Fitting an antibody to the surface of ThiS

The site on ThiS, a bacterial thiamine biosynthesis protein, poses a mixed chemical problem: exposed hydrophobic side chains lie among charged and polar ones. A binder has to cover the former without leaving the latter cut off from both water and partners.

The target sequence is: MPPAPFPNRAARATFRRMAESIQITINGETRLIQTRATVADLLAVLSLDTRKVAVERNLEIVPRSAYAATALAQGDTLEIVHFIGGG

The starting binder, an antibody Fv, is: VH: EVQLQQPGPVLVKPGASVRMSCKASGYTFTSYHMNWVKQSHGKSLEWIGIINPRSGRTKYNQKFKGKATLTVDTSSSTAYMELNSLTSEDSAVYYCTRLPKDYSPGDDEDYWGQGTSVTVSS VL: DVVLTQTPLSLPVNIGDQASISCKSTKSLGEGVPHDLLDWYLQKPGQSPQLLIYLVSNRASGVPDRFSGSGSGTDFTLKISRVEAEDLGVYYCFQRYSSYTFGSGTKLEIK

Here is the predicted structure of the unmutated complex.
Amino acid sequence: MPPAPFPNRAARATFRRMAESIQITINGETRLIQTRATVADLLAVLSLDTRKVAVERNLEIVPRSAYAATALAQGDTLEIVHFIGGG
Amino acid sequence: EVQLQQPGPVLVKPGASVRMSCKASGYTFTSYHMNWVKQSHGKSLEWIGIINPRSGRTKYNQKFKGKATLTVDTSSSTAYMELNSLTSEDSAVYYCTRLPKDYSPGDDEDYWGQGTSVTVSS
Amino acid sequence: DVVLTQTPLSLPVNIGDQASISCKSTKSLGEGVPHDLLDWYLQKPGQSPQLLIYLVSNRASGVPDRFSGSGSGTDFTLKISRVEAEDLGVYYCFQRYSSYTFGSGTKLEIK
Repeated sequence: MPPAPFPNRAARATFRRMAESIQITINGETRLIQTRATVADLLAVLSLDTRKVAVERNLEIVPRSAYAATALAQGDTLEIVHFIGGG
Repeated sequence: EVQLQQPGPVLVKPGASVRMSCKASGYTFTSYHMNWVKQSHGKSLEWIGIINPRSGRTKYNQKFKGKATLTVDTSSSTAYMELNSLTSEDSAVYYCTRLPKDYSPGDDEDYWGQGTSVTVSS
Repeated sequence: DVVLTQTPLSLPVNIGDQASISCKSTKSLGEGVPHDLLDWYLQKPGQSPQLLIYLVSNRASGVPDRFSGSGSGTDFTLKISRVEAEDLGVYYCFQRYSSYTFGSGTKLEIK
């Protein structure tokens, strides 16, 4: 989120930690996730059943077969539709 | 109540550009994507493209890449489409539309502007 | 690009007839997702299009049960069990799987 105003030791540690993470947006809310995380990793972190969701990354559907192979990148925008009940 | 307000008919000359607006009200503008659709007289609907108003990210039907440009002004809850280098083939009604987001119960509603008729004539 | 081909392009009917409209896709609309991403729209004369069926078979709010949708993969069907005057217009299938596209349209009209 915001940069440190003038780095000190604590601000530098926070800055370094942000460099090891990327920021993505999921259903309109920002979230940090580790670099090189895949869509599969994200769904696991969110405890979502991969058989009951559709994932749109940057306005493109990511099919379930591609979840493990699709790396997330800084600034990615995801819409995750969770089909509850009969849907 | 959700409304998408589009301007009335426009007449433009070949080679010119036109920018049309879609003023949204009755919902949080940045929470839904905005789509644009072309309908030529006597022809089917053609999807032009989509914009995420939060990020500004767009995706276009390949046919309209280079022809249409989608933008938003979040401060006024308004989406815009610009068509460049107009020809008679661009004469059509252009709709903005907010499609259902995730199909959860109660999210099965679509909203359409009334359409802007563009006539390109020399 | 995904192409949706509807048949027939024109469907003349009498009030009370059954009607059936086909939509065929050049690409599977269900691969790797829980539901095929295929919707149906109706555009009544002089109006903007309006959602009729979403995700193949789910009726939008207010849509009568005489409308039903079915299909999977690349082949989809909309049926109207008993056509009423308010059902007249142009029906479009619409896919949200890869870019978005509308079908070619089927005009339902009185014989």

Numbering is sequential along each chain. Binder residues carry a heavy-chain or light-chain label, and unlabelled residues belong to the target. All structures and outcomes come from computer prediction, not measurement. Each design is built on, and compared with, the best design so far.

The first design makes light-chain p.Gly32Lys and p.Pro34Ala in CDR-L1. The glycine forms a backbone hydrogen bond with Arg64, and the proline rests against Lys52, Val53, Ala54 and Phe83. For this pair, the model expects binding to fall. No reliable pose emerges, so the cause is uncertain, though replacing glycine and proline together may disturb the loop's shape.

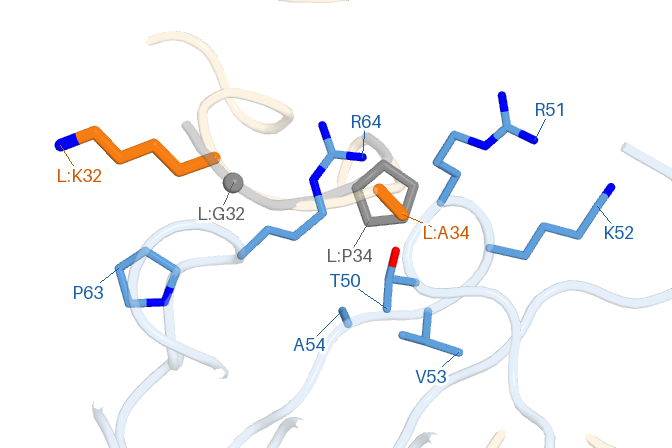
Light-chain p.Gly32Lys and p.Pro34Ala near Lys52, Ala54 and Arg64, with old side chains gray, new ones orange and target residues blue. Throughout, dashed lines are the polar contacts of just the one model drawn; the text counts only contacts that most of the models share.

Next come heavy-chain p.His33Arg and p.Tyr103Phe. The histidine, in CDR-H1, touches Leu59 and Glu79, while the tyrosine, in CDR-H3, has no steady contact. As a result of these changes, predicted affinity is gained, and both are carried forward. The pose shifts: the arginine forms a salt bridge with Glu56 and touches Leu59, and the phenylalanine lies against Ala54, Glu56, Ile61 and Val81. Charge pairing and hydrophobic burial could each contribute.

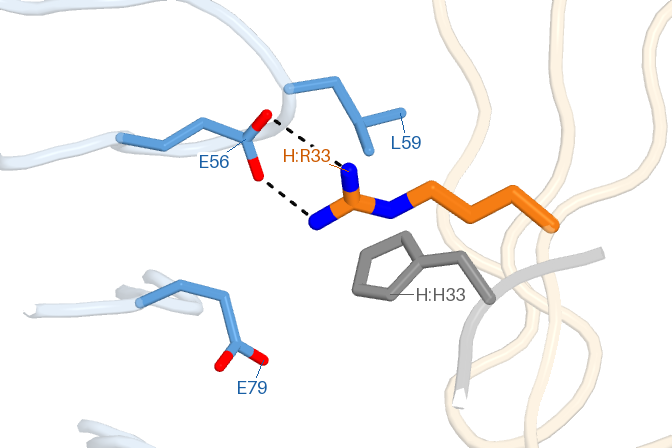
Heavy-chain p.His33Arg with Glu56, Leu59 and Glu79.

Heavy-chain p.Asp102Arg replaces a CDR-H3 aspartate that now lacks a steady partner. With this change, the complex is predicted to form more readily, and the arginine stays. It meets Glu56 and Ile61, making a salt bridge with the former and a hydrogen bond to the Leu59 backbone. A long, positive side chain probably suits this acidic patch better than a short, negative one.

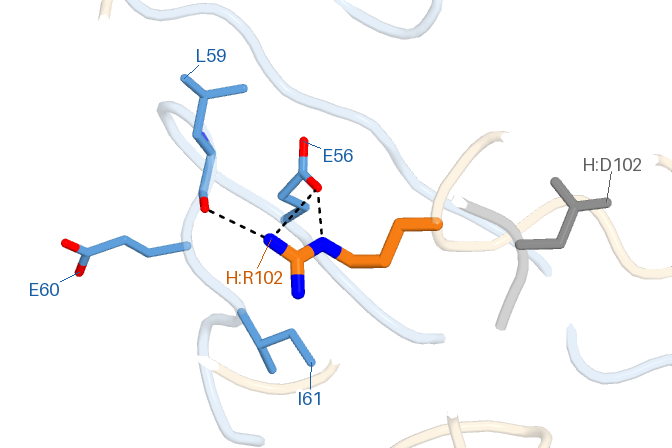
Heavy-chain p.Asp102Arg with Glu56, Leu59 and Ile61.

The following design combines heavy-chain p.Arg33His, p.Ser55Gly and p.Arg57Ser with light-chain p.Asn58Phe. The first arginine pairs with Glu56. In CDR-H2, the serine grazes Thr77, and the second arginine touches Leu59 and hydrogen-bonds to Asn58 and the Gly75 backbone. The asparagine makes no steady contact. The model expects binding to fall. Of the new residues only the histidine touches the target, at Leu59, so lost polar contacts are a plausible cause.

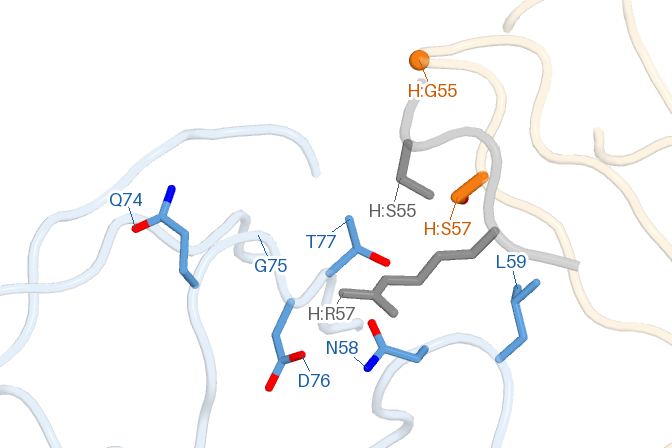
Heavy-chain p.Arg57Ser and p.Ser55Gly with Asn58, Gly75 and Thr77.

Heavy-chain p.Arg102His now joins light-chain p.Pro34Ile, p.His35Leu and p.Tyr97Arg. The arginine pairs with Glu56, the proline touches Phe83, the histidine has no steady partner, and the tyrosine, in CDR-L3, leans on Ile61. As a result, a great deal of predicted affinity is lost. The model finds no trustworthy pose, so the loss cannot be traced to a particular contact.

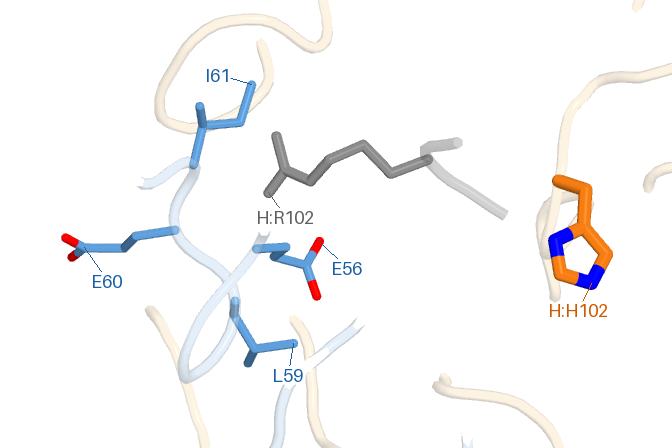
Heavy-chain p.Arg102His, laid onto the earlier pose, with Glu56, Leu59 and Ile61.

Heavy-chain p.Arg33Gln and p.Ile50Met alter the arginine that contacts Glu56 and Leu59, and a CDR-H2 isoleucine that just reaches Leu59. If the binder undergoes both, its complex is expected to form less readily. Both new side chains touch Leu59, but the salt bridge is gone. That loss, the longer methionine, or both may be responsible.

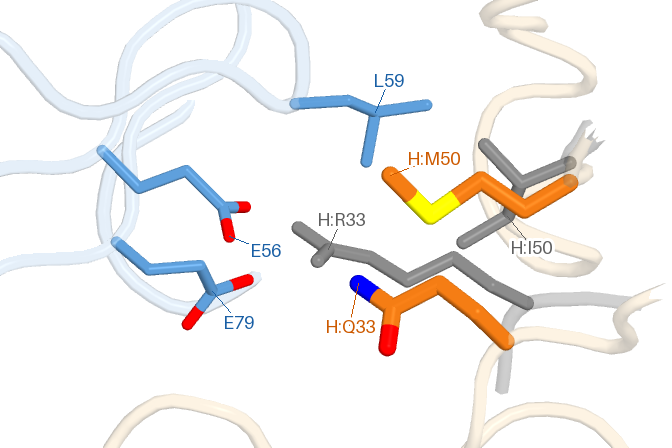
Heavy-chain p.Arg33Gln and p.Ile50Met with Glu56, Leu59 and Glu79.

Heavy-chain p.Arg57Tyr replaces only the arginine that touches Leu59 and bonds to Asn58 and the Gly75 backbone. For this change, the model expects binding to fall. The tyrosine still rests on Asn58 but makes neither hydrogen bond. Arginine's reach and its several donor groups seem to matter here in a way that bulk cannot replace.

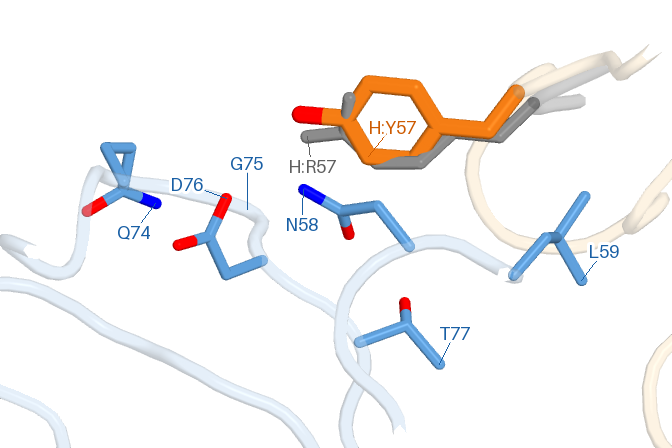
Heavy-chain p.Arg57Tyr with Asn58, Leu59 and Gly75.

Heavy-chain p.Arg33Glu reverses the charge facing Glu56 and Leu59, while light-chain p.Gly32Ser replaces a glycine now skimming Val53 and Ala54. Predicted affinity is neither gained nor lost, and the best design so far stands. The glutamate sits near the like charge of Glu56, while the serine touches Pro63 and hydrogen-bonds to the Arg64 backbone. The effects may cancel, or the lost salt bridge may be worth less than it looks.

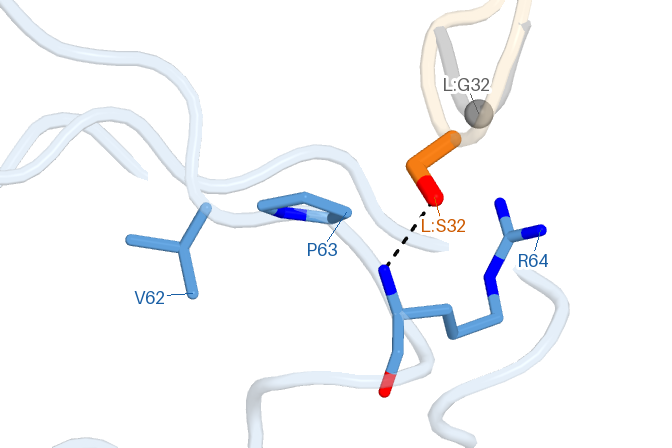
Light-chain p.Gly32Ser with Val62, Pro63 and Arg64.

The next design carries heavy-chain p.Arg33Asn, p.Arg102Asp and p.Phe103Tyr with light-chain p.His35Phe. Both arginines pair with Glu56, the phenylalanine covers the patch around Ile61 and Val81, and the histidine has no steady contact. The complex is predicted to form far less readily. In a shifted pose, the aspartate bonds to Asn27, the asparagine and tyrosine scarcely reach the target, and the new phenylalanine covers Val53, Ala54, Val81 and Phe83. Losing the heavy-chain contacts together probably outweighs any light-chain benefit.

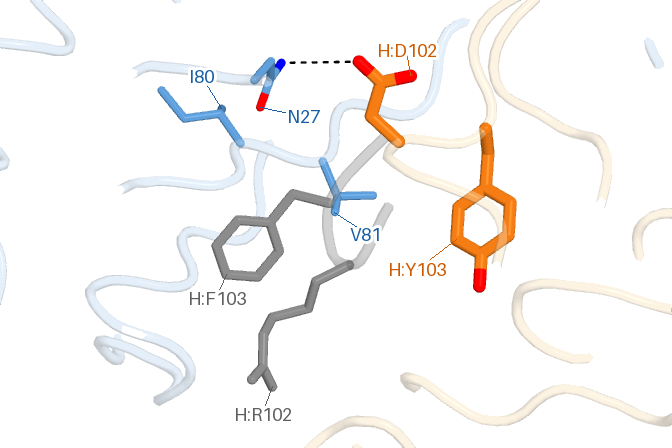
Heavy-chain p.Arg102Asp and p.Phe103Tyr, with the old binder laid onto the new pose, near Asn27, Ile80 and Val81.

Light-chain p.Tyr97Phe removes the hydroxyl from the ring that leans on Ile61. The model expects binding to hold, and the change is not kept. Phenylalanine makes the same contact, suggesting that the hydroxyl adds little.

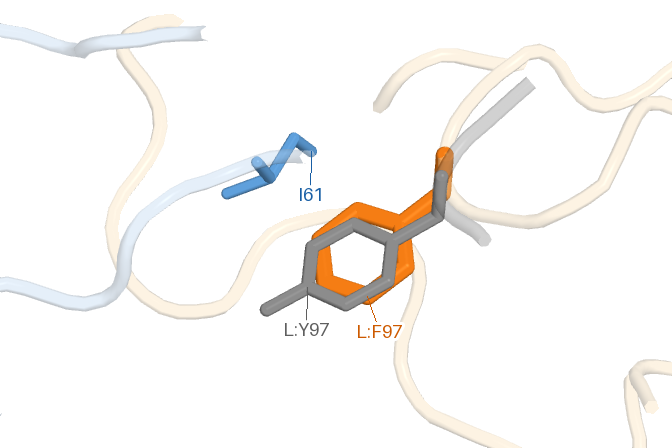
Light-chain p.Tyr97Phe with Ile61.

Heavy-chain p.Ile50Val shortens the side chain at the edge of Leu59. As a result, predicted affinity is neither gained nor lost, so the isoleucine remains. Valine grazes Leu59 in the same way, and so faint a contact probably has little to lose.

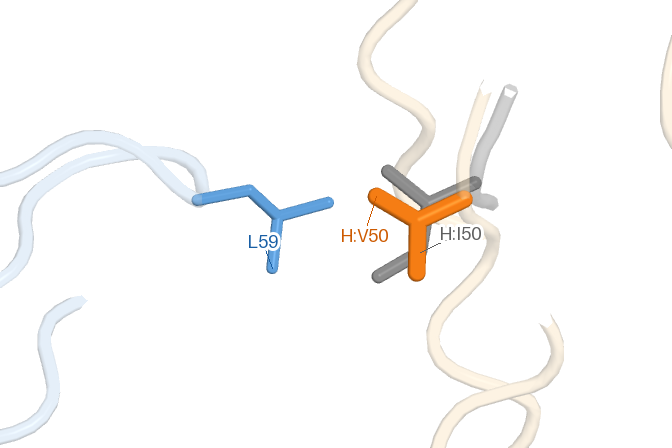
Heavy-chain p.Ile50Val with Leu59.

Light-chain p.Tyr97Val swaps the ring against Ile61 for a small, branched side chain. The complex is expected to form as readily as before, and the tyrosine stays. Valine still touches Ile61, so this contact apparently needs no aromatic ring. New contacts elsewhere, with Phe83 and Arg64, bring no clear benefit.

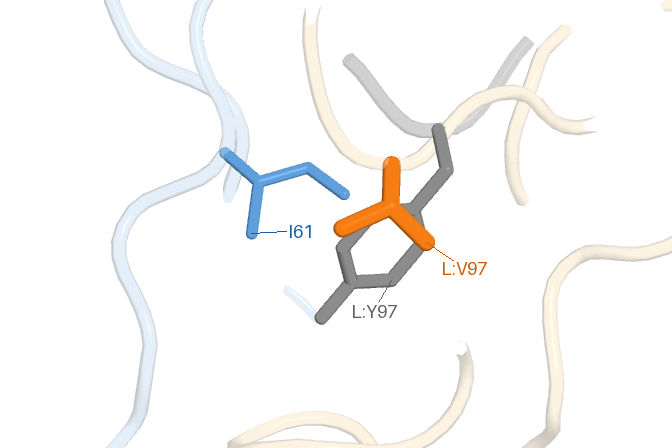
Light-chain p.Tyr97Val with Ile61.

Light-chain p.His35Phe, this time alone, replaces the CDR-L1 histidine that has no steady partner. The model expects binding to rise, making this the best design so far. The new ring meets Phe83, as does heavy-chain Pro105, and light-chain Gly32 regains its backbone bond with Arg64. A nonpolar ring likely covers Phe83 better than histidine does, a benefit that its earlier companion changes may have masked.

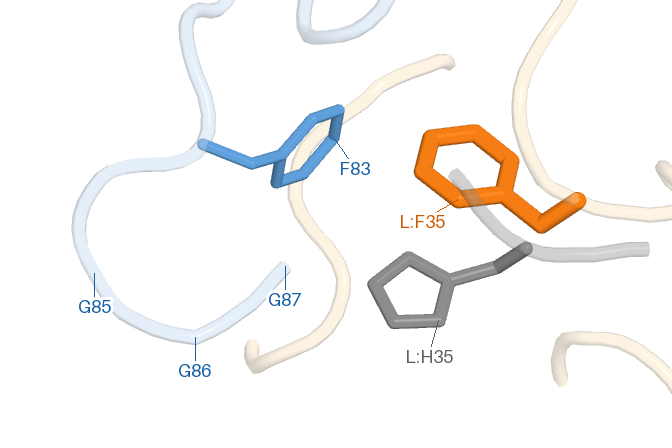
Light-chain p.His35Phe with Phe83 and Gly85 to Gly87.

Light-chain p.Glu31Trp and p.Tyr97Leu replace a glutamate that brushes Pro63 and the tyrosine on Ile61. Predicted affinity is neither gained nor lost, and neither change is retained. The tryptophan settles against Pro63, while the leucine hardly reaches Ile61. These may offset each other, or both may matter little.

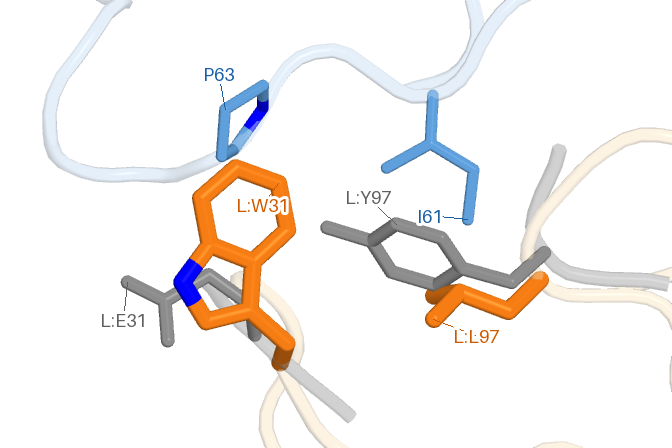
Light-chain p.Glu31Trp and p.Tyr97Leu with Ile61 and Pro63.

Heavy-chain p.Arg33Leu, p.Ile50Val, p.Asn52Asp and p.Ser104Gly come together. The arginine now pairs with Glu56 and Glu79 and touches Leu59, the isoleucine grazes Leu59, and the other two lack steady contacts. With these changes, the complex is predicted to form more readily, and all are carried forward. The leucine lies against Leu59, the valine and aspartate skim it, and the glycine has no steady partner. Heavy-chain Arg102 leaves Glu56 for Asn27 and Glu79, and heavy-chain Lys101 also reaches Glu79. Hydrophobic packing and a rearranged CDR-H3 may explain the gain, but no single change can claim it.

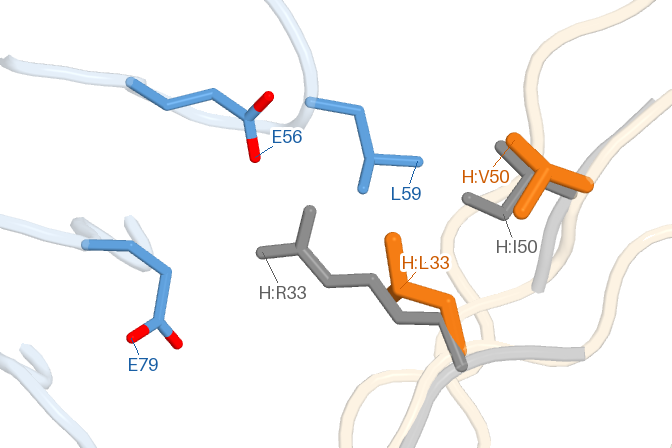
Heavy-chain p.Arg33Leu and p.Ile50Val with Glu56, Leu59 and Glu79.

Light-chain p.Val33Ile enlarges a CDR-L1 side chain resting on Ala54. The model expects binding to hold, so the valine remains. Isoleucine touches the same residue, and its extra carbon seems to find nothing more to cover.

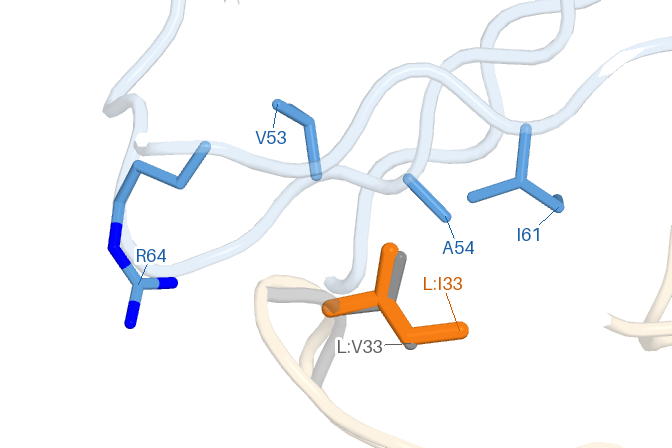
Light-chain p.Val33Ile with Val53, Ala54 and Ile61.

Light-chain p.Glu31Tyr, p.Val33Ile, p.Pro34Phe and p.Phe35Asn rework CDR-L1. The glutamate brushes Pro63, the valine touches Ala54, the proline spans Lys52 to Ala54, and the phenylalanine covers Ala54 and Phe83. As a result, much predicted affinity is lost. The pose shifts, with the tyrosine bonding to Tyr67 and nearby backbone and the new isoleucine and phenylalanine reaching Phe83. However, the asparagine has no steady contact, heavy-chain Leu33 leaves Leu59, and heavy-chain Asp52 approaches the like charge of Glu79. The reshaped loop may gain its contacts at the expense of the overall fit.

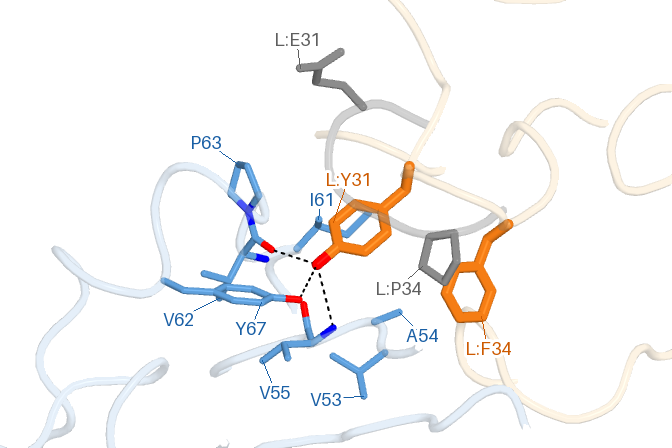
Light-chain p.Pro34Phe and p.Glu31Tyr with Val53, Ala54, Pro63 and Tyr67.

Heavy-chain p.Arg54His and p.Arg57Asn accompany light-chain p.Gly30Glu and p.Gly32Glu. The first arginine bonds to the Gly28 backbone, and the second to Asn58, Thr77 and the Gly75 backbone. The first glycine has no steady contact, and the second bonds with the Arg64 backbone. The complex is predicted to form far less readily. Light-chain Glu30 grazes Arg64, and light-chain Glu32 adds bonds to Arg64 and Ser65. Yet the histidine only brushes Thr25 and Thr77, and the asparagine keeps just Leu59 and Thr77. The shorter side chains probably cannot sustain the CDR-H2 hydrogen bonds, though the glutamates may also carry a cost.

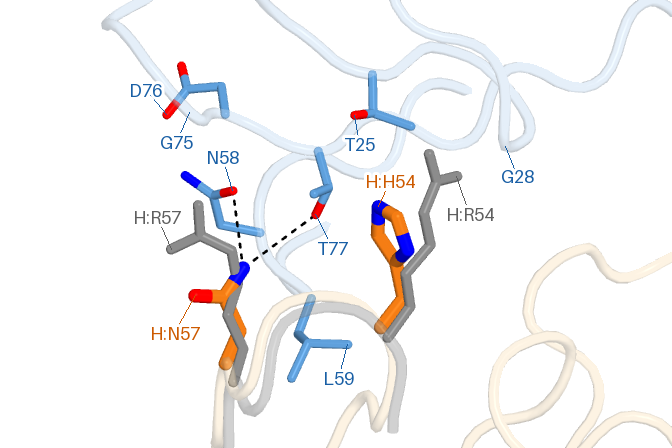
Heavy-chain p.Arg57Asn and p.Arg54His with Gly28, Asn58, Gly75 and Thr77.

The best design overall carries heavy-chain p.His33Leu, p.Ile50Val, p.Asn52Asp, p.Asp102Arg, p.Tyr103Phe and p.Ser104Gly, plus light-chain p.His35Phe. It is predicted to bind far better than the starting design, with a confidently modelled interface.

Its sequence is: VH: EVQLQQPGPVLVKPGASVRMSCKASGYTFTSYLMNWVKQSHGKSLEWIGVIDPRSGRTKYNQKFKGKATLTVDTSSSTAYMELNSLTSEDSAVYYCTRLPKRFGPGDDEDYWGQGTSVTVSS VL: DVVLTQTPLSLPVNIGDQASISCKSTKSLGEGVPFDLLDWYLQKPGQSPQLLIYLVSNRASGVPDRFSGSGSGTDFTLKISRVEAEDLGVYYCFQRYSSYTFGSGTKLEIK

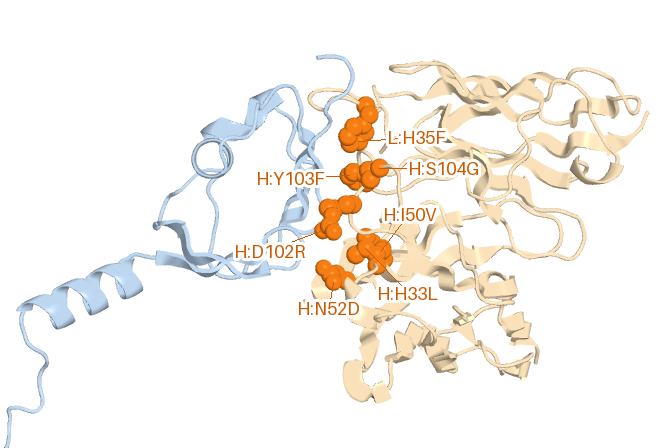
The final complex, with the target pale blue, the binder pale orange and side chains that differ from the start as orange spheres.

The predictions favor a binder that covers this target's hydrophobic residues and reaches its polar ones with long, positive side chains. The clearest evidence, from single changes, supports arginine at heavy-chain 102 for the acidic patch of Glu56 and Glu79, arginine at heavy-chain 57 for Asn58 and the Gly75 backbone, and phenylalanine at light-chain 35 for Phe83. Evidence from combined changes supports phenylalanine at heavy-chain 103 against Ile61, arginine at heavy-chain 54 for the Gly28 backbone, and proline at light-chain 34 along Lys52 to Ala54. Heavy-chain 33 needs no fixed charge, and leucine against Leu59 serves in the best design. Light-chain 97 accepts several nonpolar side chains, while light-chain 33 and heavy-chain 50 take valine or isoleucine.

The predictions argue against giving up the CDR-H2 arginines, returning an acid to heavy-chain 102, or rebuilding CDR-L1 in ways that remove its proline or put a charge at light-chain 32. Added contacts alone are a poor guide, since they can come at the cost of those that hold the pose.